# Side-chain swaps in a nanobody against an SKP1-like protein

The surface this nanobody covers on its target, an SKP1-like protein from Acereae, runs from the end of a helix through a short loop and onto neighbouring strands. It mixes aliphatic side chains with threonines, charged residues and accessible backbone.

Target sequence: MSTSSQKGEQSQSQNQLDLFKVTRIITLESSDGPRFDVTEPIAIQMGTVRSFLEENESSGEAAAAAWITVPLLNVSSSCLVQIIKYCTKNHQFKVKSAPEKDVKDYDSGLLEEWWSNDIIREVLLSANYLDMKDLLELTSKGIAERIQNKSPEFVRNYFGVVNDFTPEEEAKIRQEHSFAFEGIDQD

Starting nanobody: EVQLVESGGGLVQPGGSLRLSCAASGFTFSDYHMGWFRQAPGQEREFVALILKSGLITNYSDSARGRFTISRDNAKNTVYLQMNSLKPEDTGVYFCAARLKNGRFSEENIDYWGQGTQVTVSS

Modelled complex:
Amino acid sequence: MSTSSQKGEQSQSQNQLDLFKVTRIITLESSDGPRFDVTEPIAIQMGTVRSFLEENESSGEAAAAAWITVPLLNVSSSCLVQIIKYCTKNHQFKVKSAPEKDVKDYDSGLLEEWWSNDIIREVLLSANYLDMKDLLELTSKGIAERIQNKSPEFVRNYFGVVNDFTPEEEAKIRQEHSFAFEGIDQD
Amino acid sequence: EVQLVESGGGLVQPGGSLRLSCAASGFTFSDYHMGWFRQAPGQEREFVALILKSGLITNYSDSARGRFTISRDNAKNTVYLQMNSLKPEDTGVYFCAARLKNGRFSEENIDYWGQGTQVTVSS
Repeated sequence: MSTSSQKGEQSQSQNQLDLFKVTRIITLESSDGPRFDVTEPIAIQMGTVRSFLEENESSGEAAAAAWITVPLLNVSSSCLVQIIKYCTKNHQFKVKSAPEKDVKDYDSGLLEEWWSNDIIREVLLSANYLDMKDLLELTSKGIAERIQNKSPEFVRNYFGVVNDFTPEEEAKIRQEHSFAFEGIDQD
Repeated sequence: EVQLVESGGGLVQPGGSLRLSCAASGFTFSDYHMGWFRQAPGQEREFVALILKSGLITNYSDSARGRFTISRDNAKNTVYLQMNSLKPEDTGVYFCAARLKNGRFSEENIDYWGQGTQVTVSS
């Protein structure tokens, strides 16, 4: 009979006590090597990171701080900087109970910056890898809006230049674009 | 010699404000995460606020959130705690804390402590 359930229960009790008294500083390691320090409220917005931390808490090793570095194998440092920026501001907005307008204005500015710097596709792919549903939707919508009036050739080249999109990801972006035209049934 | 010297404590009425400072020397301040803990008589020392070495990311206890603001000035090797809307339950000794490594920012993991400054909130 395994004792894993007993250790899992002890880990949960220790983690609850730690959350009551302390905060955690977590290291995120990008795919190209650079490391970034974040606090837990920022880190847990990334579903993949949250799952990693929860797994280590169950084992009890998180309490010993043995696994405070989370490797992100598919997220470059340039993209991770932008994602941390997004998560940091998102946490600040929540803490302040910011008006929806302020959140939308910030998000729109970020989308424009990412489009202009040609990084929005990488942010989308990273959001998918990190299981960040709101960021994934934000970037998908942002791309769809910016390509909706482009030629089929432009769109084909746009997705072809970044050979990281899965067919499902590409189809999702195309569905949002073509839905607008399918609603018009006449010349 | 490592030193963390707190100042700015005192007696204040409920609803008042205080600004704590902690001057650091004897280590490379910009490499350290900095924070504040407090301890009321007969209570355990508790986390109040944290600011990472970059100065860009902060965290607060539930009781401090929305009322307290931590900041740091790496050029002056100083960390600050602006405390607004003070309540009697904020009374205690406030300690500056420094930690080099990541992981838990908890009493048992702090590398350097200040000697503390008394904050008393009383009508």

Numbering is sequential along each chain and follows no antibody scheme. All structures and binding effects described here are computed, not measured.

At the start, binder H33, L50, L52 and N102 gather around target I25, while binder K53 forms a salt bridge with target D37. Each mutant is compared with the parent sequence, the best design so far.

## N102L

According to the structural model, N102L greatly decreases binding to the target. In the parent, this CDR3 asparagine rests against target I25 and hydrogen-bonds to target T27 and D37. Leucine is similar in size but cannot make those bonds, which may be why the mutant has no reliable pose.

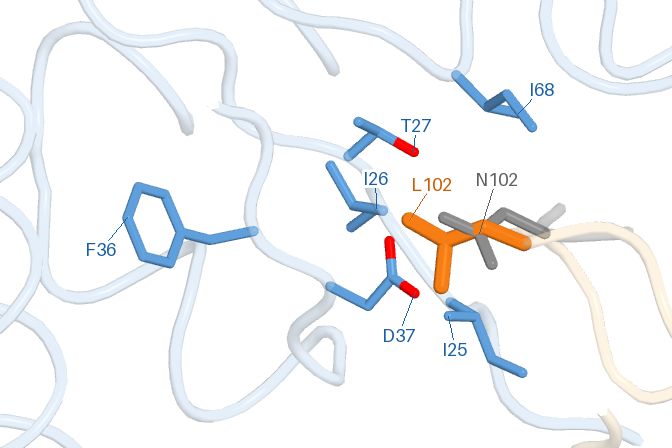
N102L overlaid on the parent's pose, with the old side chain gray, the new one orange, and target residues including I25, T27 and D37 blue. Dashes in these pictures mark polar contacts in a single prediction; a bond that most other predictions lack is treated as absent in the text.

## N102H

Relative to the parent sequence, N102H is predicted to bind about the same. Histidine keeps the contact with target I25 and the hydrogen bond to T27, and reaches I68. Its bond to target D37 is missing, but binder H33 now supplies one. The exchange seems even, and the parent stays.

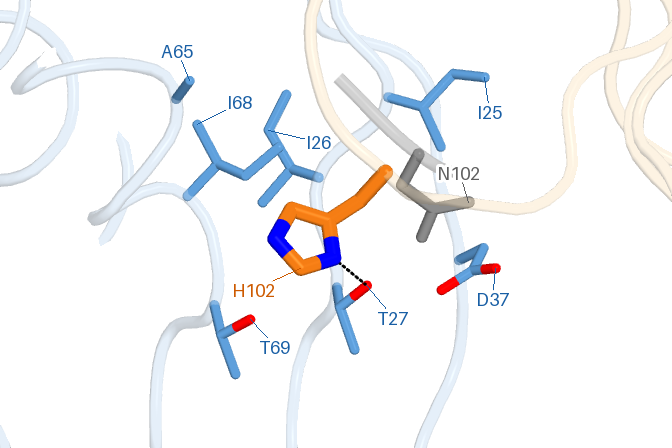
N102H beside target I25, T27, D37 and I68.

## G103N/S106W

Think of G103N/S106W as a large predicted downgrade to binding. In the parent's CDR3, G103 pairs backbone to backbone with target I25, and S106 lies against target V22. The mutant cannot be placed with confidence. Added bulk at either position could prevent this close approach.

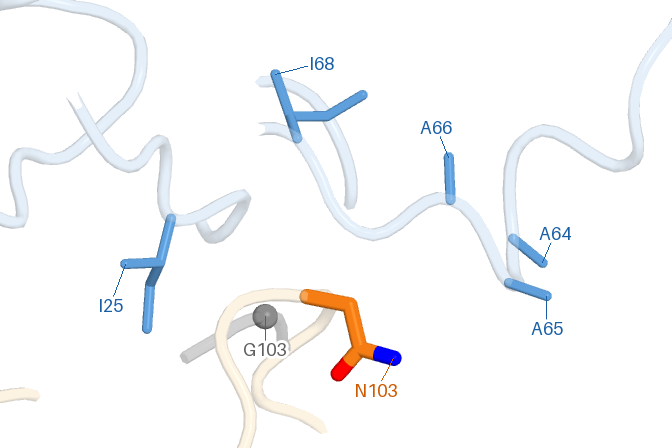
G103N near target I25, A65 and I68.

## L56Y/F105P

Within the binder, the L56Y/F105P change hardly alters predicted affinity. In CDR2, tyrosine meets target K85 and T88, where leucine only grazes T88. In CDR3, proline, which lacks an amide hydrogen, contacts target V22 and gives up the backbone bond to T23. The pose shifts: binder N59 loses its hydrogen bond to target T23, while binder H33 gains one to target D37. Gains and losses apparently cancel, and neither swap is kept.

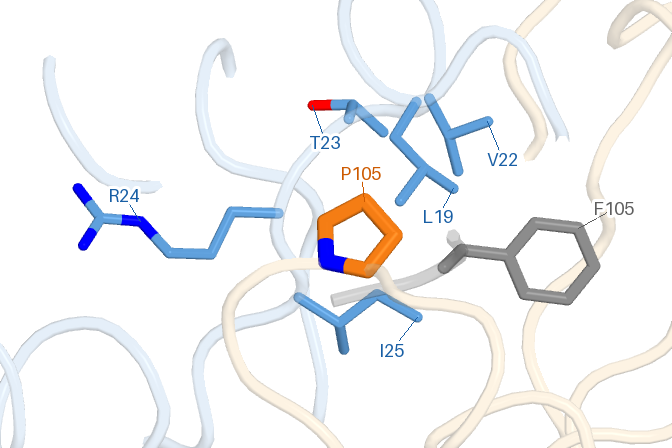
F105P beside target V22, T23 and R24.

## N102V/G103L

Should N102V/G103L be made, recognition of the target is expected to deteriorate sharply. Valine cannot reproduce asparagine's bonds to target T27 and D37, and leucine adds bulk where glycine approaches target I25. Either could account for the lack of a convincing complex.

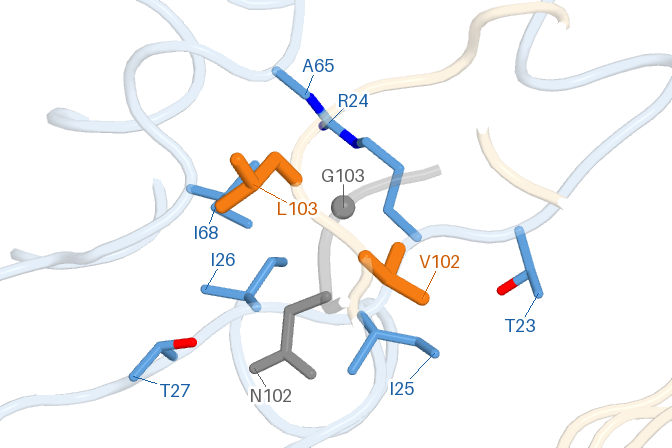
N102V/G103L overlaid on the parent's pose near target I25, T27 and I68.

## N102I/S106R

According to the structural model, N102I/S106R strongly decreases binding, leaving no dependable pose. Binder position 102 again loses the polar group facing target T27 and D37. A long, charged arginine also replaces the serine beside target V22, so the blame may be shared.

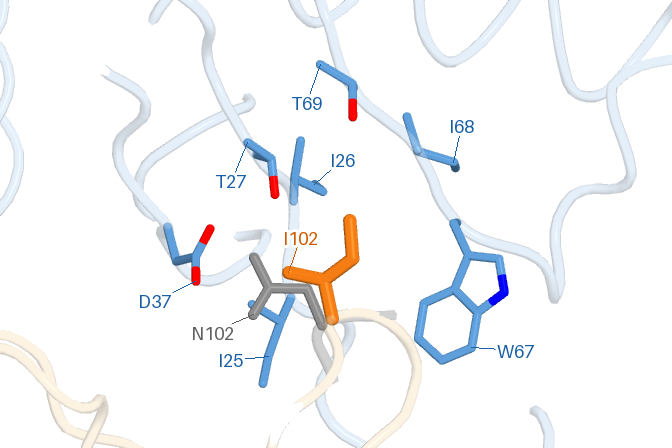
N102I among target I25, T27, D37 and W67.

## N102T/S106I

Relative to the parent sequence, N102T/S106I is predicted to bind better. Threonine keeps the contact with target I25, adds W67, and hydrogen-bonds to the backbone of target I68 in place of T27 and D37. Binder I106 only brushes target V22. Elsewhere, binder H33 gains a hydrogen bond to target D37, and binder L100 meets target W67.

Threonine's hydroxyl and methyl groups plausibly suit this partly polar, partly hydrophobic patch, though neither swap is tested alone. Both enter the parent sequence.

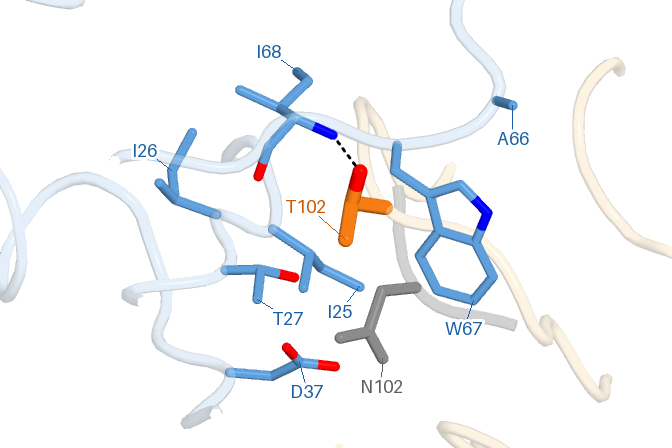
N102T among target I25, T27, W67 and I68.

## K53V/I57T

Think of K53V/I57T as a severe downgrade to modelled binding. In CDR2, valine removes the charge that pairs with target D37, and threonine shortens a side chain lying across target V38, T39 and I42. With no trustworthy pose for the mutant, the contacts cannot show which loss matters.

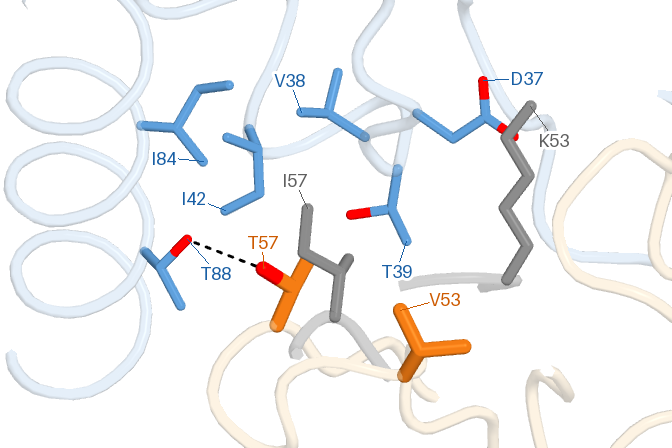
K53V/I57T near target D37, V38, T39 and I42.

## H33M

Within the binder, the H33M change greatly decreases predicted affinity. The CDR1 histidine touches target I25 and hydrogen-bonds to target D37, whereas the methionine mutant has no clear placement. Losing that polar contact may be costly in this particular parent.

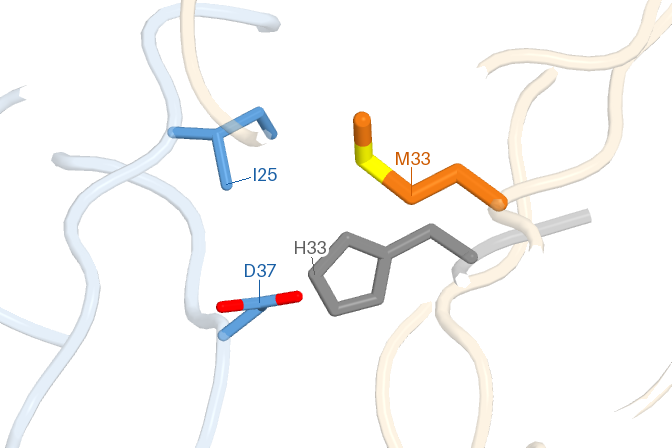
H33M beside target I25 and D37.

## T102F

Should T102F be made, recognition is predicted to deteriorate badly. Phenylalanine lacks the hydroxyl that bonds to the backbone of target I68, and its ring may crowd target I25 and W67. No credible pose emerges, as with the other nonpolar residues tried here.

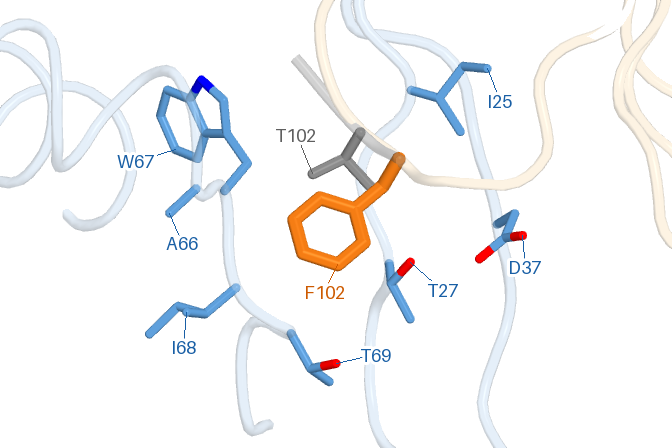
T102F near target I25, W67 and I68.

## L50Y/I57K/R104Y

According to the structural model, L50Y/I57K/R104Y decreases binding by a wide margin. The swaps enlarge a leucine resting on target I25, put a charge where isoleucine meets target V38 and I42, and remove an arginine beside target R24. Crowding or a buried charge in CDR2 could be responsible, but the mutant's pose is too uncertain to tell.

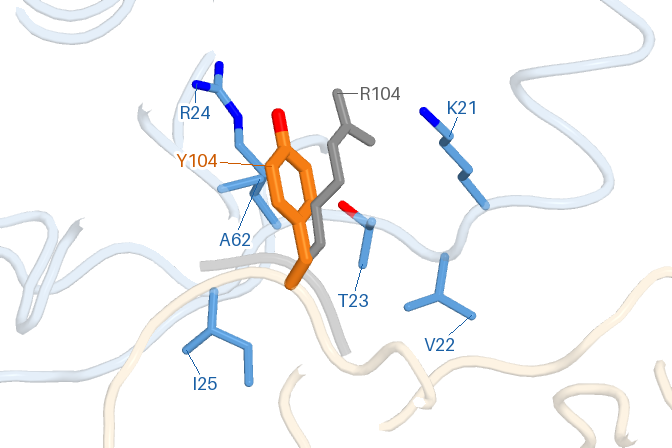
R104Y overlaid on the parent's pose near target K21, T23 and R24.

## R104S/F105I/I106L

Relative to the parent sequence, R104S/F105I/I106L is expected to bind far worse. Binder R104 leans on target R24 despite their like charges, and serine would remove both the repulsion and much of the contact surface. Binder F105 and I106 touch the target only lightly, so the absence of a settled pose might also reflect an altered CDR3 shape.

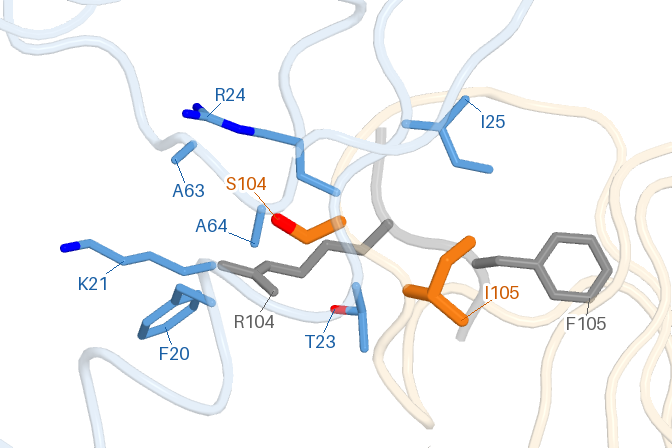
R104S/F105I near target F20, T23, R24 and I25.

## L52K/K101T

Think of L52K/K101T as a major downgrade to computed binding, with no well-defined complex. In the parent, L52 nestles among target I25, D37, V38 and T39, while K101 lies along target A66 and W67. Replacing so central a leucine with a flexible, charged residue is a plausible cause, though K101T may contribute.

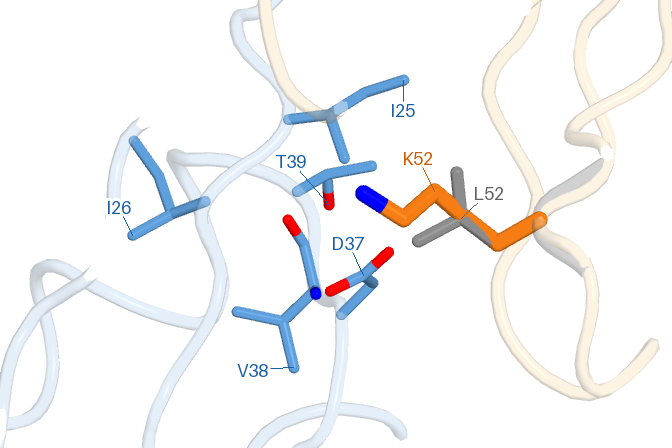
L52K overlaid on the parent's pose beside target I25, D37, V38 and T39.

## L100W/T102L/R104W

Within the binder, the L100W/T102L/R104W change steeply decreases expected affinity, and the pose is unresolved. Bulky tryptophans replace the CDR3 residues touching target W67 and R24, while leucine removes the hydrogen bond to target I68. The earlier N102L result makes leucine a suspect.

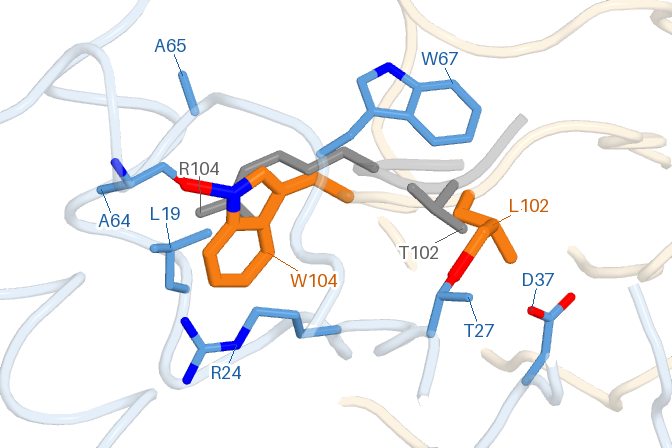
T102L/R104W near target R24, T27, D37 and W67.

## H33M/K101R/R104Y

Should H33M/K101R/R104Y be made, recognition of the target is predicted to improve. Tyrosine keeps the contact with target R24 without the like charge, and reaches target F20 and I68. Methionine retains target I25 but loses D37, and R101 gives up lysine's contacts with target A66 and W67. As the pose shifts, binder K53 loses its salt bridge and binder N59 bonds to the backbone of target V22.

Tyrosine offers an appealing explanation, yet both R104Y and H33M appear in much poorer mutants above. Their effects seem to depend on the surrounding sequence. All three swaps are carried forward.

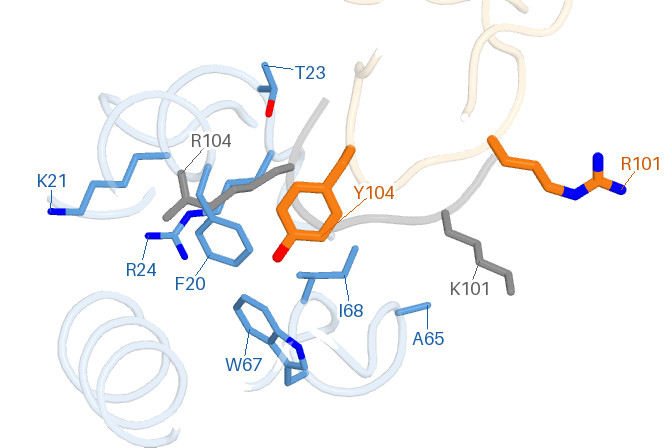
K101R/R104Y near target F20, R24, W67 and I68.

## I57N

According to the structural model, I57N increases binding to the target. The CDR2 isoleucine sits against target V38 and T39, whereas asparagine only skims these, I42 and T88. Binder N59 also loses its contact with target T39. These lighter contacts do not explain the gain. The swap is kept.

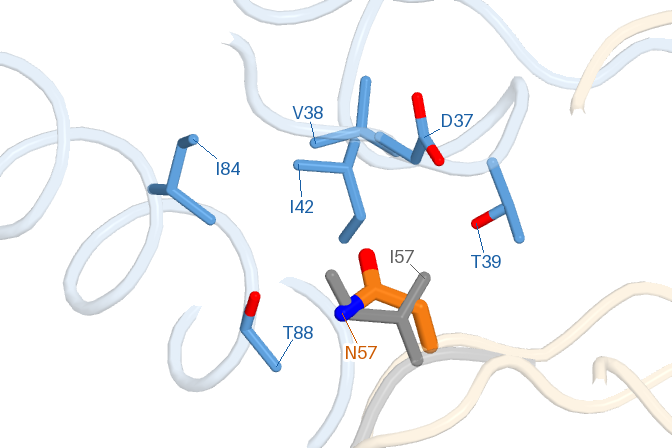
I57N beside target V38, T39, I42 and T88.

## The resulting design

The best design overall carries H33M/I57N/K101R/N102T/R104Y/S106I and is predicted to bind far better than the starting nanobody.

Final sequence: EVQLVESGGGLVQPGGSLRLSCAASGFTFSDYMMGWFRQAPGQEREFVALILKSGLNTNYSDSARGRFTISRDNAKNTVYLQMNSLKPEDTGVYFCAARLRTGYFIEENIDYWGQGTQVTVSS

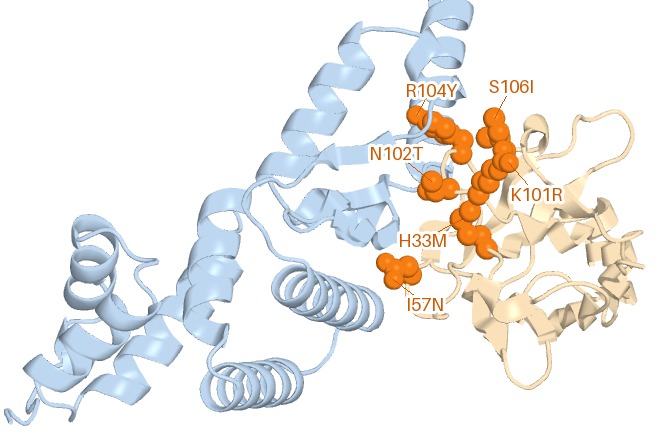
The final complex, with the target pale blue, the binder pale orange and side chains that differ from the start as orange spheres.

## What this target wants from a binder

The predictions favor hydrophobic cover for target I25, supplied by binder M33, L50 and L52, alongside backbone pairing of binder G103 and F105 with target I25 and T23. Binder F47 and N59 extend the interface to target V22.

At binder position 102, they favor a side chain that can hydrogen-bond; the final threonine bonds to target T27 and D37. Tyrosine at binder position 104 suits the patch around target F20, R24 and I68 when accompanied by binder M33 and R101. In that setting, asparagine is preferred to isoleucine at binder position 57.

The predictions argue against nonpolar residues at binder position 102 and against H33M on its own. Less certainly, because the swaps come in combinations, they also discourage added bulk at binder positions 50 and 103, and lysine at 52 or 57.